Scientist: The target is immunity protein 51 of a polymorphic toxin system, from Actinomycetes.

Target sequence: MTDPSYKVGGVTDRSTYAPFVFFEYDHRPGTYCLMLSDDCMADTAPVFKECDREGDGGGWNGVARSSLESRSPDLAPLITLESEPNMFVALSEDPFALQTLARYLQEAFQTPPILRALINTASPAWFA

Starting minibinder: PRFSARFGDDVFVASAEELRALDRGEPSEDLARRVREFGEKFGNLKLLIRMLRLIYRDRARTQ

This is the structural model for those sequences.
């Protein structure tokens, strides 16, 4: 029998929601993570700066909260944001909630007018 | 205290202090080598470092 931990922590999706990464925690099965590393934040930093925000993990917290509250507010309580300046992090036990957020964030990442609108309509309190 | 994370048949082992040093960008030469070698297997060094930080943080919260 091969290693069961290999199976539990085995799949990290680096492509469907690129540049965001979606995976299940191997140390705590049933908990899922959506993450953006700071090496992928340079392309969007100018859009955030046009809106007087930092395009870091806190900036993406604000965008994530803005997209959820405007498009799927019932999903917001299912998602916990735990970002640090060098990484955006969203956690949930509901993988479909995170995958929905992933699609929203990928769209914003790829489409500067959408990203700008999300930043500009967000509560300033959401950028932390 | 020892931190370990399993990725398939491979296990990465480091102390909490080593992981903090890595996050500060100040790993020892030995730690940097171990992280690079493991990151090559994982296929993305920066992503590996971030995932190790997340796993460490999550386990520390549940201790």
């Amino acid at each position: 029998m091969t290693d069961p931990s290999y199976k539990v922590g085995g799949v990290t999706d680096r492509s469907t929601y690129a540049p965001f990464v979606f995976f299940e925690y191997d140390h705590r099965p049933g908990t899922y993570c959506l993450m953006l590393s700071d090496d992928c934040m340079a392309d969007t930093a100018p859009v955030f700066k046009e809106c007087d925000r930092e395009g870091d993990g806190g900036g993406w917290n604000g965008v994530a909260r803005s997209s959820l509250e405007s498009r799927s507010p019932d999903l917001a309580p299912l998602i916990t944001l735990e970002s640090e300046p060098n990484m955006f992090v969203a956690l949930s036990e509901d993988p479909f909630a995170l995958q929905t957020l992933a699609r929203y964030l990928q769209e914003a990442f790829q489409t500067p007018p959408i990203l700008r609108a999300l930043i500009n309509t967000a509560s300033p309190a959401w950028f932390a | 205290p020892r931190f370990s994370a399993r990725f398939g048949d491979d296990v990465f082992v480091a102390s909490a202090e080593e992981l903090r040093a890595l996050d500060r960008g100040e790993p020892s030469e030995d730690l940097a080598r171990r992280v690079r070698e493991f990151g090559e297997k994982f296929g993305n060094l920066k992503l590996l470092i971030r995932m190790l930080r997340l796993i460490y943080r999550d386990r520390a919260r549940t201790q």

Colleague: Every structure and change in binding we discuss is a prediction, not a measurement.

Scientist: Binder Phe3, in the first strand, has no steady target contact. Is Phe3Leu likely to harm binding?

Colleague: No, it is predicted to be neutral, so the start remains the running best. Leucine finds no steady partner either. The binder shifts, gaining contacts with target Tyr6 and Val8 while its Arg57 loses target Glu82.

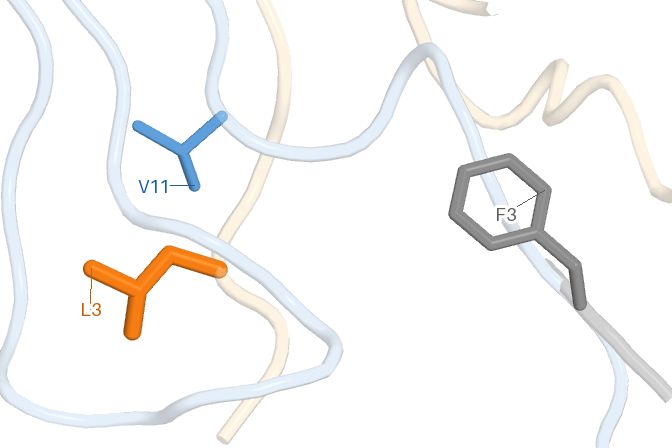
Phe3Leu near target Val11, with the old binder overlaid on the new pose, the old side chain gray, the new one orange and target residues blue. These views use one predicted model apiece and draw its polar contacts as dashes; the discussion ignores those that don't recur across predictions.

Scientist: Binder Arg6, in the same strand, grazes target Asp26. Tighter or looser binding after Arg6Asp?

Colleague: Neither, really, in the prediction. Aspartate makes no lasting contact, and although the binder moves and gains backbone hydrogen bonds to target Tyr6 and Val8, no net benefit appears.

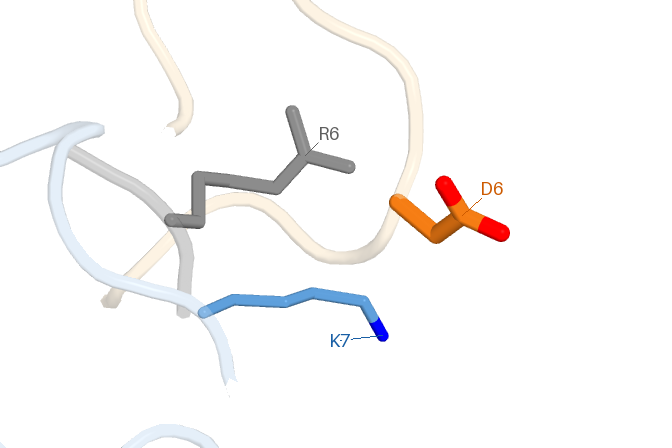
Arg6Asp near target Lys7, with the old binder overlaid on the new pose.

Scientist: Gly8, in a binder loop, brushes target Ser5. Is the Gly8Glu candidate a stronger or weaker binder than the running best?

Colleague: About on par, as modelled. Glutamate only skims target Val8 and Arg14, and the binder shifts, again separating its Arg57 from target Glu82.

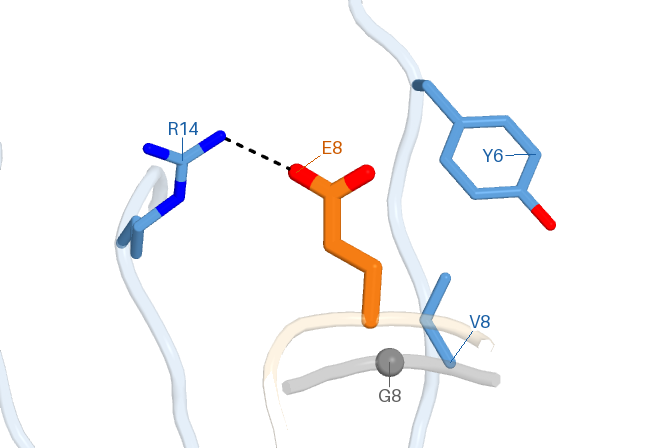
Gly8Glu near target Tyr6, Val8 and Arg14, with the old binder overlaid on the new pose.

Scientist: Arg59, in the binder's third helix, just reaches target His27. Is Arg59Tyr likely to be harmful?

Colleague: No, it is predicted to help, and becomes the running best. Tyrosine also only grazes that histidine. Elsewhere, binder Arg6 gains a backbone hydrogen bond with target Thr12, while binder Arg57 loses target Glu82. The local contacts don't explain the gain, which may be indirect.

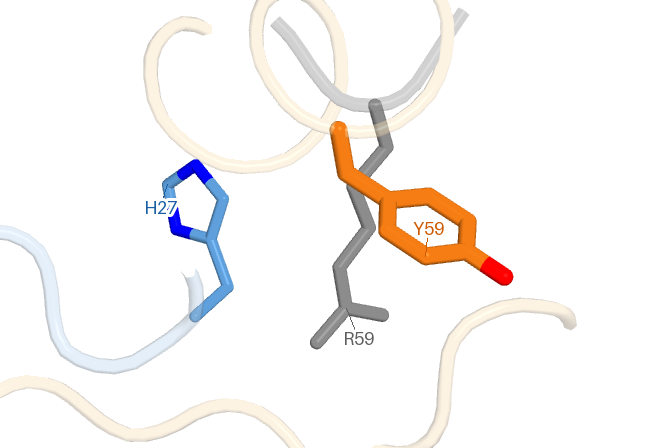
Arg59Tyr beside target His27.

Scientist: Binder Ser4, in the first strand, hydrogen-bonds to target Asp26. Tighter or looser after Ser4Thr?

Colleague: Neither, by the prediction. Threonine keeps the hydroxyl and the hydrogen bond, and its extra methyl group seems to add little.

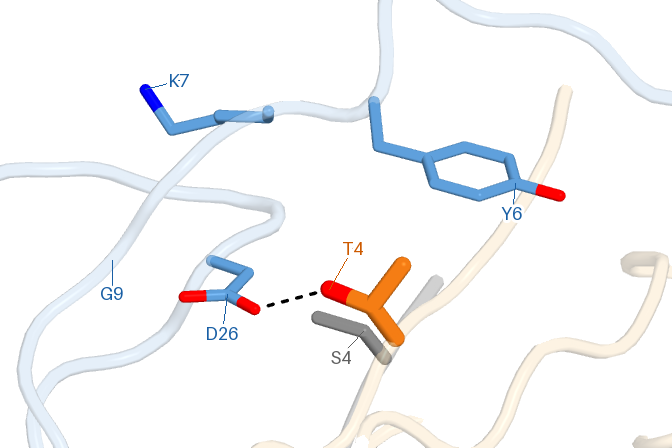
Ser4Thr with target Tyr6, Lys7, Gly9 and Asp26.

Scientist: Binder Arg50, in the third helix, forms a salt bridge with target Asp38 and lies against target Asn86 and Met87. Is Arg50Lys stronger or weaker than the running best?

Colleague: Its computed binding is about the same. Lysine keeps the salt bridge and trades the other contacts for packing and a hydrogen bond with target Ser37, apparently an even exchange.

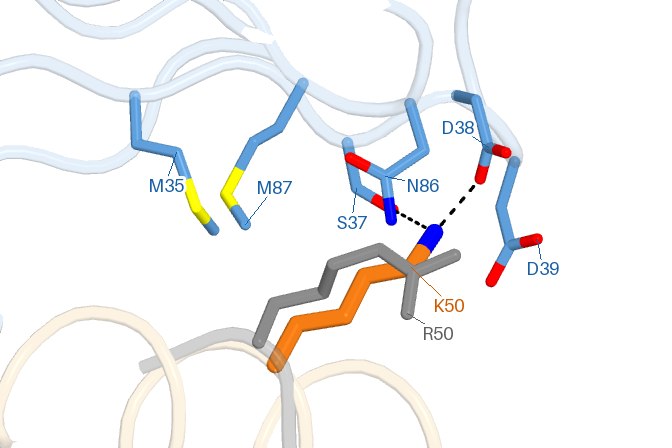
Arg50Lys with target Ser37, Asp38, Asn86 and Met87.

Scientist: With Tyr59 in the binder, its Phe3 now rests against target His27. Is Phe3Leu likely to hurt in this setting?

Colleague: No, it is predicted to be beneficial, and joins Tyr59 in the running best. Leucine keeps the histidine contact, and binder Leu54 regains a contact with target Met35. The same replacement is neutral in the starting design, so it may matter only once this position meets the target.

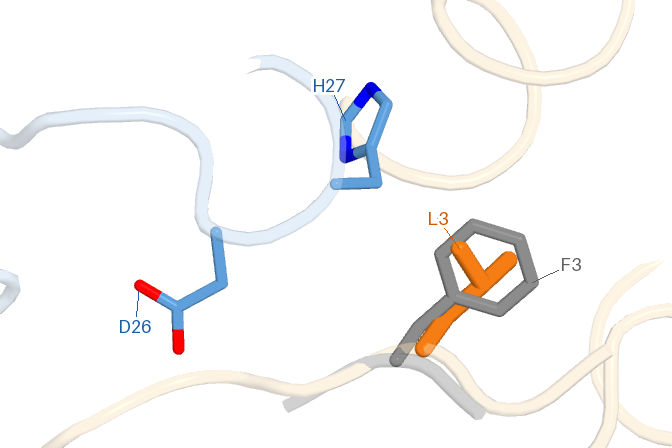
Phe3Leu with target Asp26 and His27.

Scientist: Binder Asp58, in the third helix, touches target Tyr25 and His27, hydrogen-bonds to that histidine and forms a salt bridge with target Arg28. Tighter or looser after Asp58Glu?

Colleague: Neither, really, as modelled. The longer acid keeps the packing and salt bridge but loses the hydrogen bond. Target His27 also loses binder Ile55 but bonds to the backbone of binder Tyr59, which may compensate.

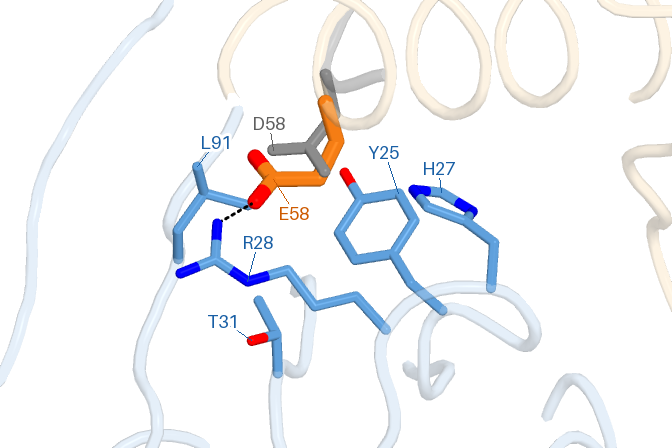
Asp58Glu with target Tyr25, His27 and Arg28.

Scientist: Is Asp58Pro, replacing that same aspartate, stronger or weaker than the running best?

Colleague: Far weaker in the prediction, with no reliable placement on the target. Proline removes the charge and lacks the backbone hydrogen a helix needs, so it probably disturbs the helix too.

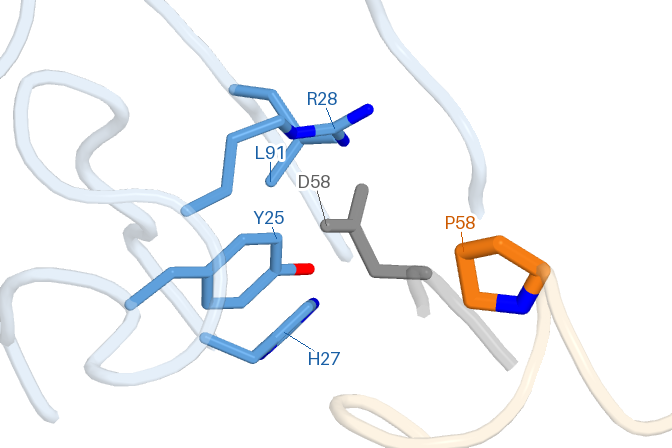
Asp58Pro with target Tyr25, His27, Arg28 and Leu91.

Scientist: Binder Met51, also in the third helix, nestles against target Thr12 and Phe23. Is Met51Asn likely to be harmful?

Colleague: Yes, the predicted loss is large. Asparagine still meets target Phe23 but no longer Thr12, and binder Arg61 ends up near the like-charged target Arg28. A short polar side chain probably fills this space poorly.

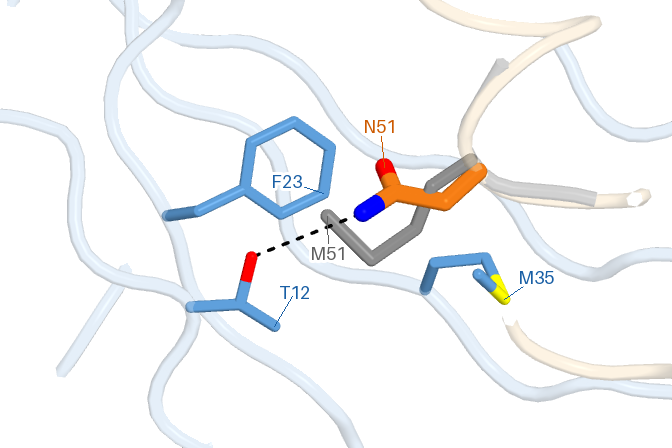
Met51Asn with target Thr12, Phe23 and Met35.

Scientist: Back at binder Asp58, which engages target Tyr25, His27 and Arg28, tighter or looser after Asp58Gly?

Colleague: Much looser, as computed. Glycine hardly reaches those three, and the salt bridge disappears. Since glutamate is tolerated, the acid and its packing probably matter, though glycine may also loosen the helix.

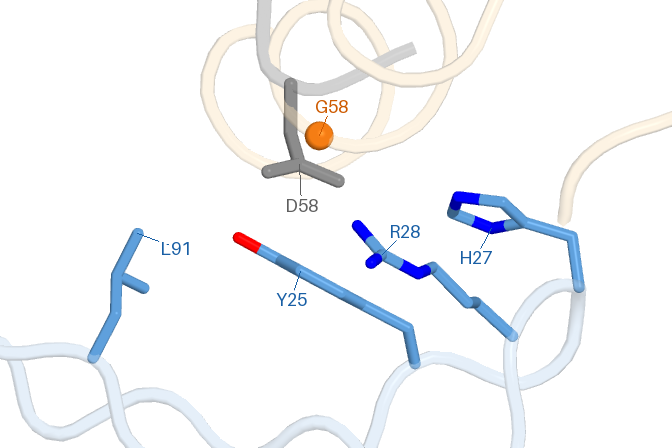
Asp58Gly with target Tyr25, His27, Arg28 and Leu91.

Scientist: Binder Phe42, in the second helix, hydrogen-bonds through its backbone to target Arg14. Is the Phe42Asp candidate stronger or weaker?

Colleague: Neither; it is predicted to match the running best. Aspartate loses the hydrogen bond and only brushes the arginine, forming no salt bridge despite their opposite charges.

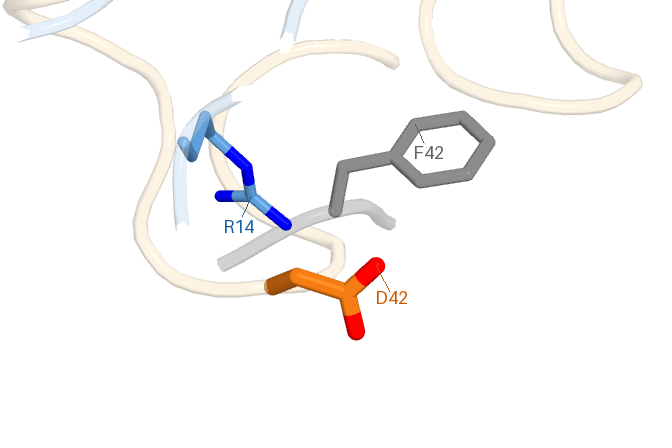
Phe42Asp beside target Arg14.

Scientist: Binder Arg50 still pairs with target Asp38 and touches target Asn86 and Met87. Is Arg50Val likely to harm binding?

Colleague: No, it is expected to be neutral. Valine gives up those contacts and sits against target Met35 and Ser37. Nonpolar packing seems to make up for the salt bridge.

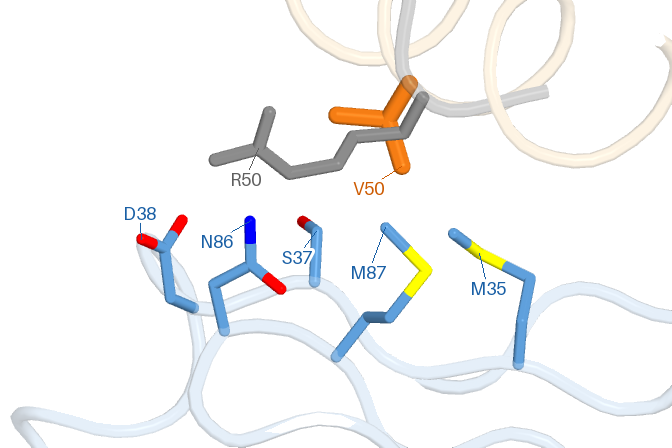
Arg50Val with target Met35, Ser37, Asp38, Asn86 and Met87.

Scientist: And binder Met51, against target Thr12 and Phe23: tighter or looser after Met51Gln?

Colleague: Neither, in the prediction. Glutamine keeps target Phe23 and hydrogen-bonds to target Thr12. It has asparagine's amide but is one carbon longer, which suggests that reach matters more here than being nonpolar.

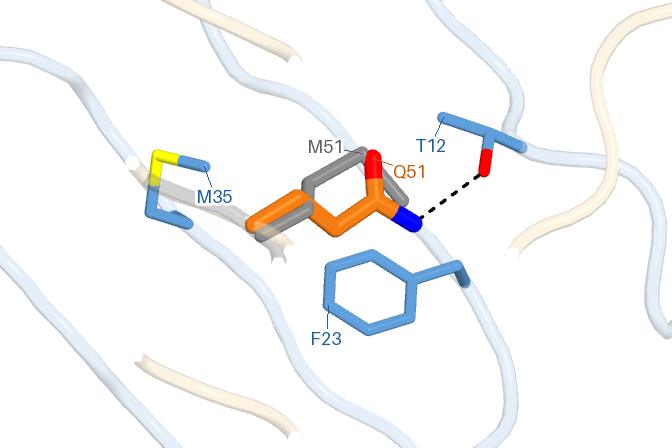
Met51Gln with target Thr12, Phe23 and Met35.

Scientist: Binder Leu54, in the third helix, sits on target Met35, Met87 and Val89. Is Leu54Phe stronger or weaker than the running best?

Colleague: Weaker, as modelled. Phenylalanine keeps all three and also meets target Glu84. This hydrophobic patch on the target's strands may suit leucine's size, with the larger ring spilling toward a charged neighbour.

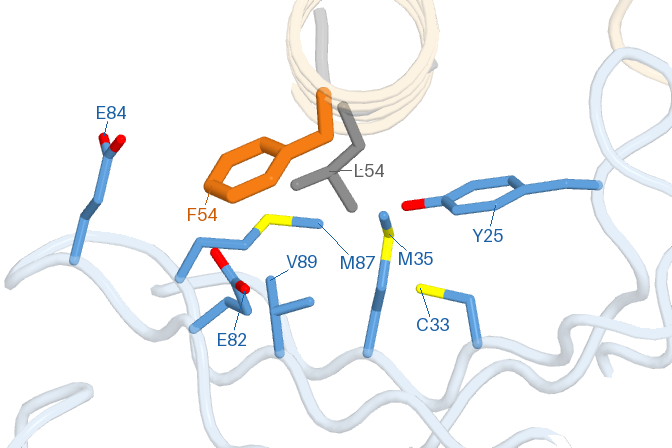
Leu54Phe with target Met35, Glu84, Met87 and Val89.

Scientist: Returning to binder Phe42 and its backbone bond to target Arg14, is Phe42Gln likely to be harmful?

Colleague: No, predicted binding improves, and Gln42 enters the running best. The backbone bond stays, so the contacts don't explain the gain. Glutamine may offer a polar surface while suiting a helix better than aspartate does.

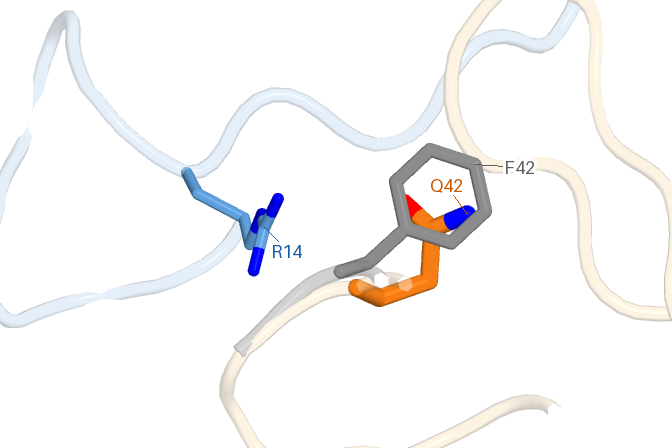
Phe42Gln beside target Arg14.

Scientist: Binder Arg50 now bridges to target Asp38 and touches target Met87. Tighter or looser after Arg50Leu?

Colleague: Tighter, by the prediction, so Leu50 is carried forward. It loses the salt bridge and meets target Met35 and Ser37, as valine does, but also keeps target Met87. Spanning both methionines probably gives it the advantage.

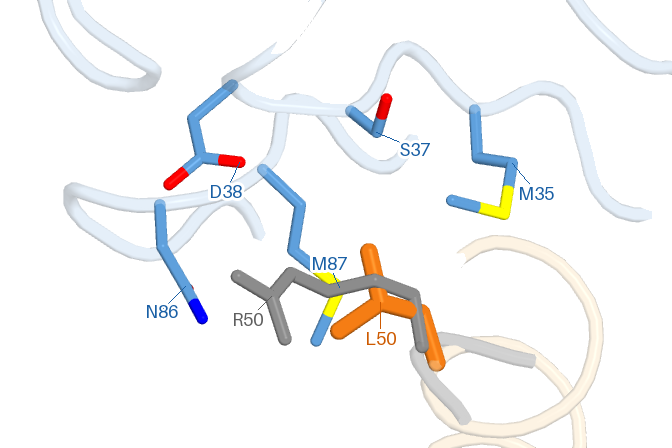
Arg50Leu with target Met35, Ser37, Asp38 and Met87.

Scientist: Binder Arg57, in the third helix, forms a salt bridge with target Glu84. Is Arg57Pro stronger or weaker than the running best?

Colleague: Far weaker, as computed, and its position on the target is uncertain. Proline cannot make that salt bridge and probably distorts the helix carrying most of the interface.

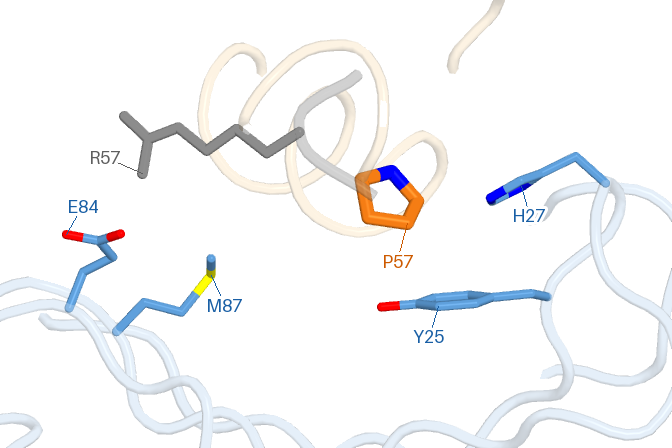
Arg57Pro with target Tyr25, His27, Glu84 and Met87.

Scientist: Binder Thr62, near that helix's end, leans on target Arg28. Is Thr62Glu likely to hurt?

Colleague: No, it is predicted to be neutral. Glutamate touches the same arginine without forming a salt bridge, so the added charge seems to contribute little.

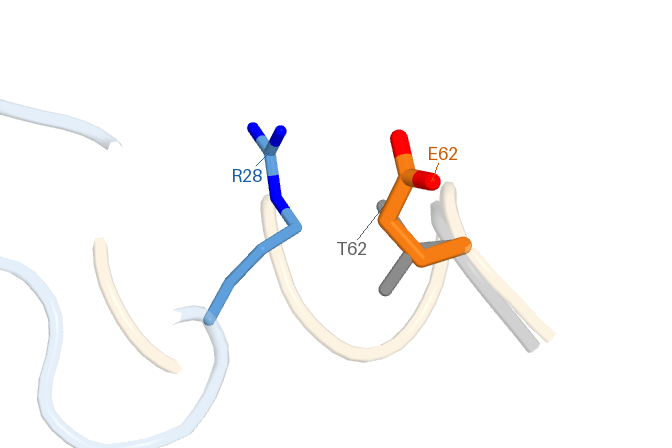
Thr62Glu beside target Arg28.

Scientist: Which candidate is best overall?

Colleague: The one combining Phe3Leu, Phe42Gln, Arg50Leu and Arg59Tyr. It is predicted to bind far better than the start, with a confidently modelled interface.

Its sequence: PRLSARFGDDVFVASAEELRALDRGEPSEDLARRVREFGEKQGNLKLLILMLRLIYRDYARTQ

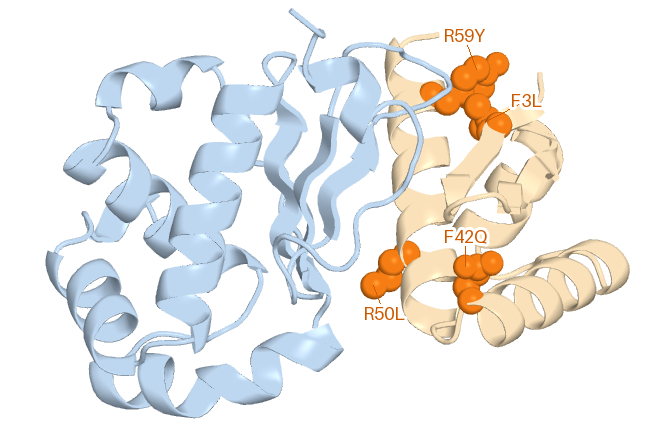
The final complex, with the target pale blue, the binder pale orange and side chains that differ from the start as orange spheres.

Scientist: What does this target want from a binder?

Colleague: The predictions favor an intact third helix with a nonpolar centre. Binder Leu47, Leu50 and Leu54 together cover target Val21, Met35, Met87 and Val89. Binder position 51 needs the reach of methionine or glutamine to meet target Thr12 and Phe23.

Around that centre, the favored design pairs charges: binder Lys46, Arg57 and Arg61 with target Asp38, Glu84 and Glu82 respectively, and an acid at binder position 58 with target Arg28. The predictions also prefer binder Leu3 and Tyr59 beside target His27, and binder Gln42 beside target Arg14, though the reasons are less clear.

In the binder, they argue against proline at 57 or 58, glycine at 58, a short asparagine at 51 and a bulky phenylalanine at 54.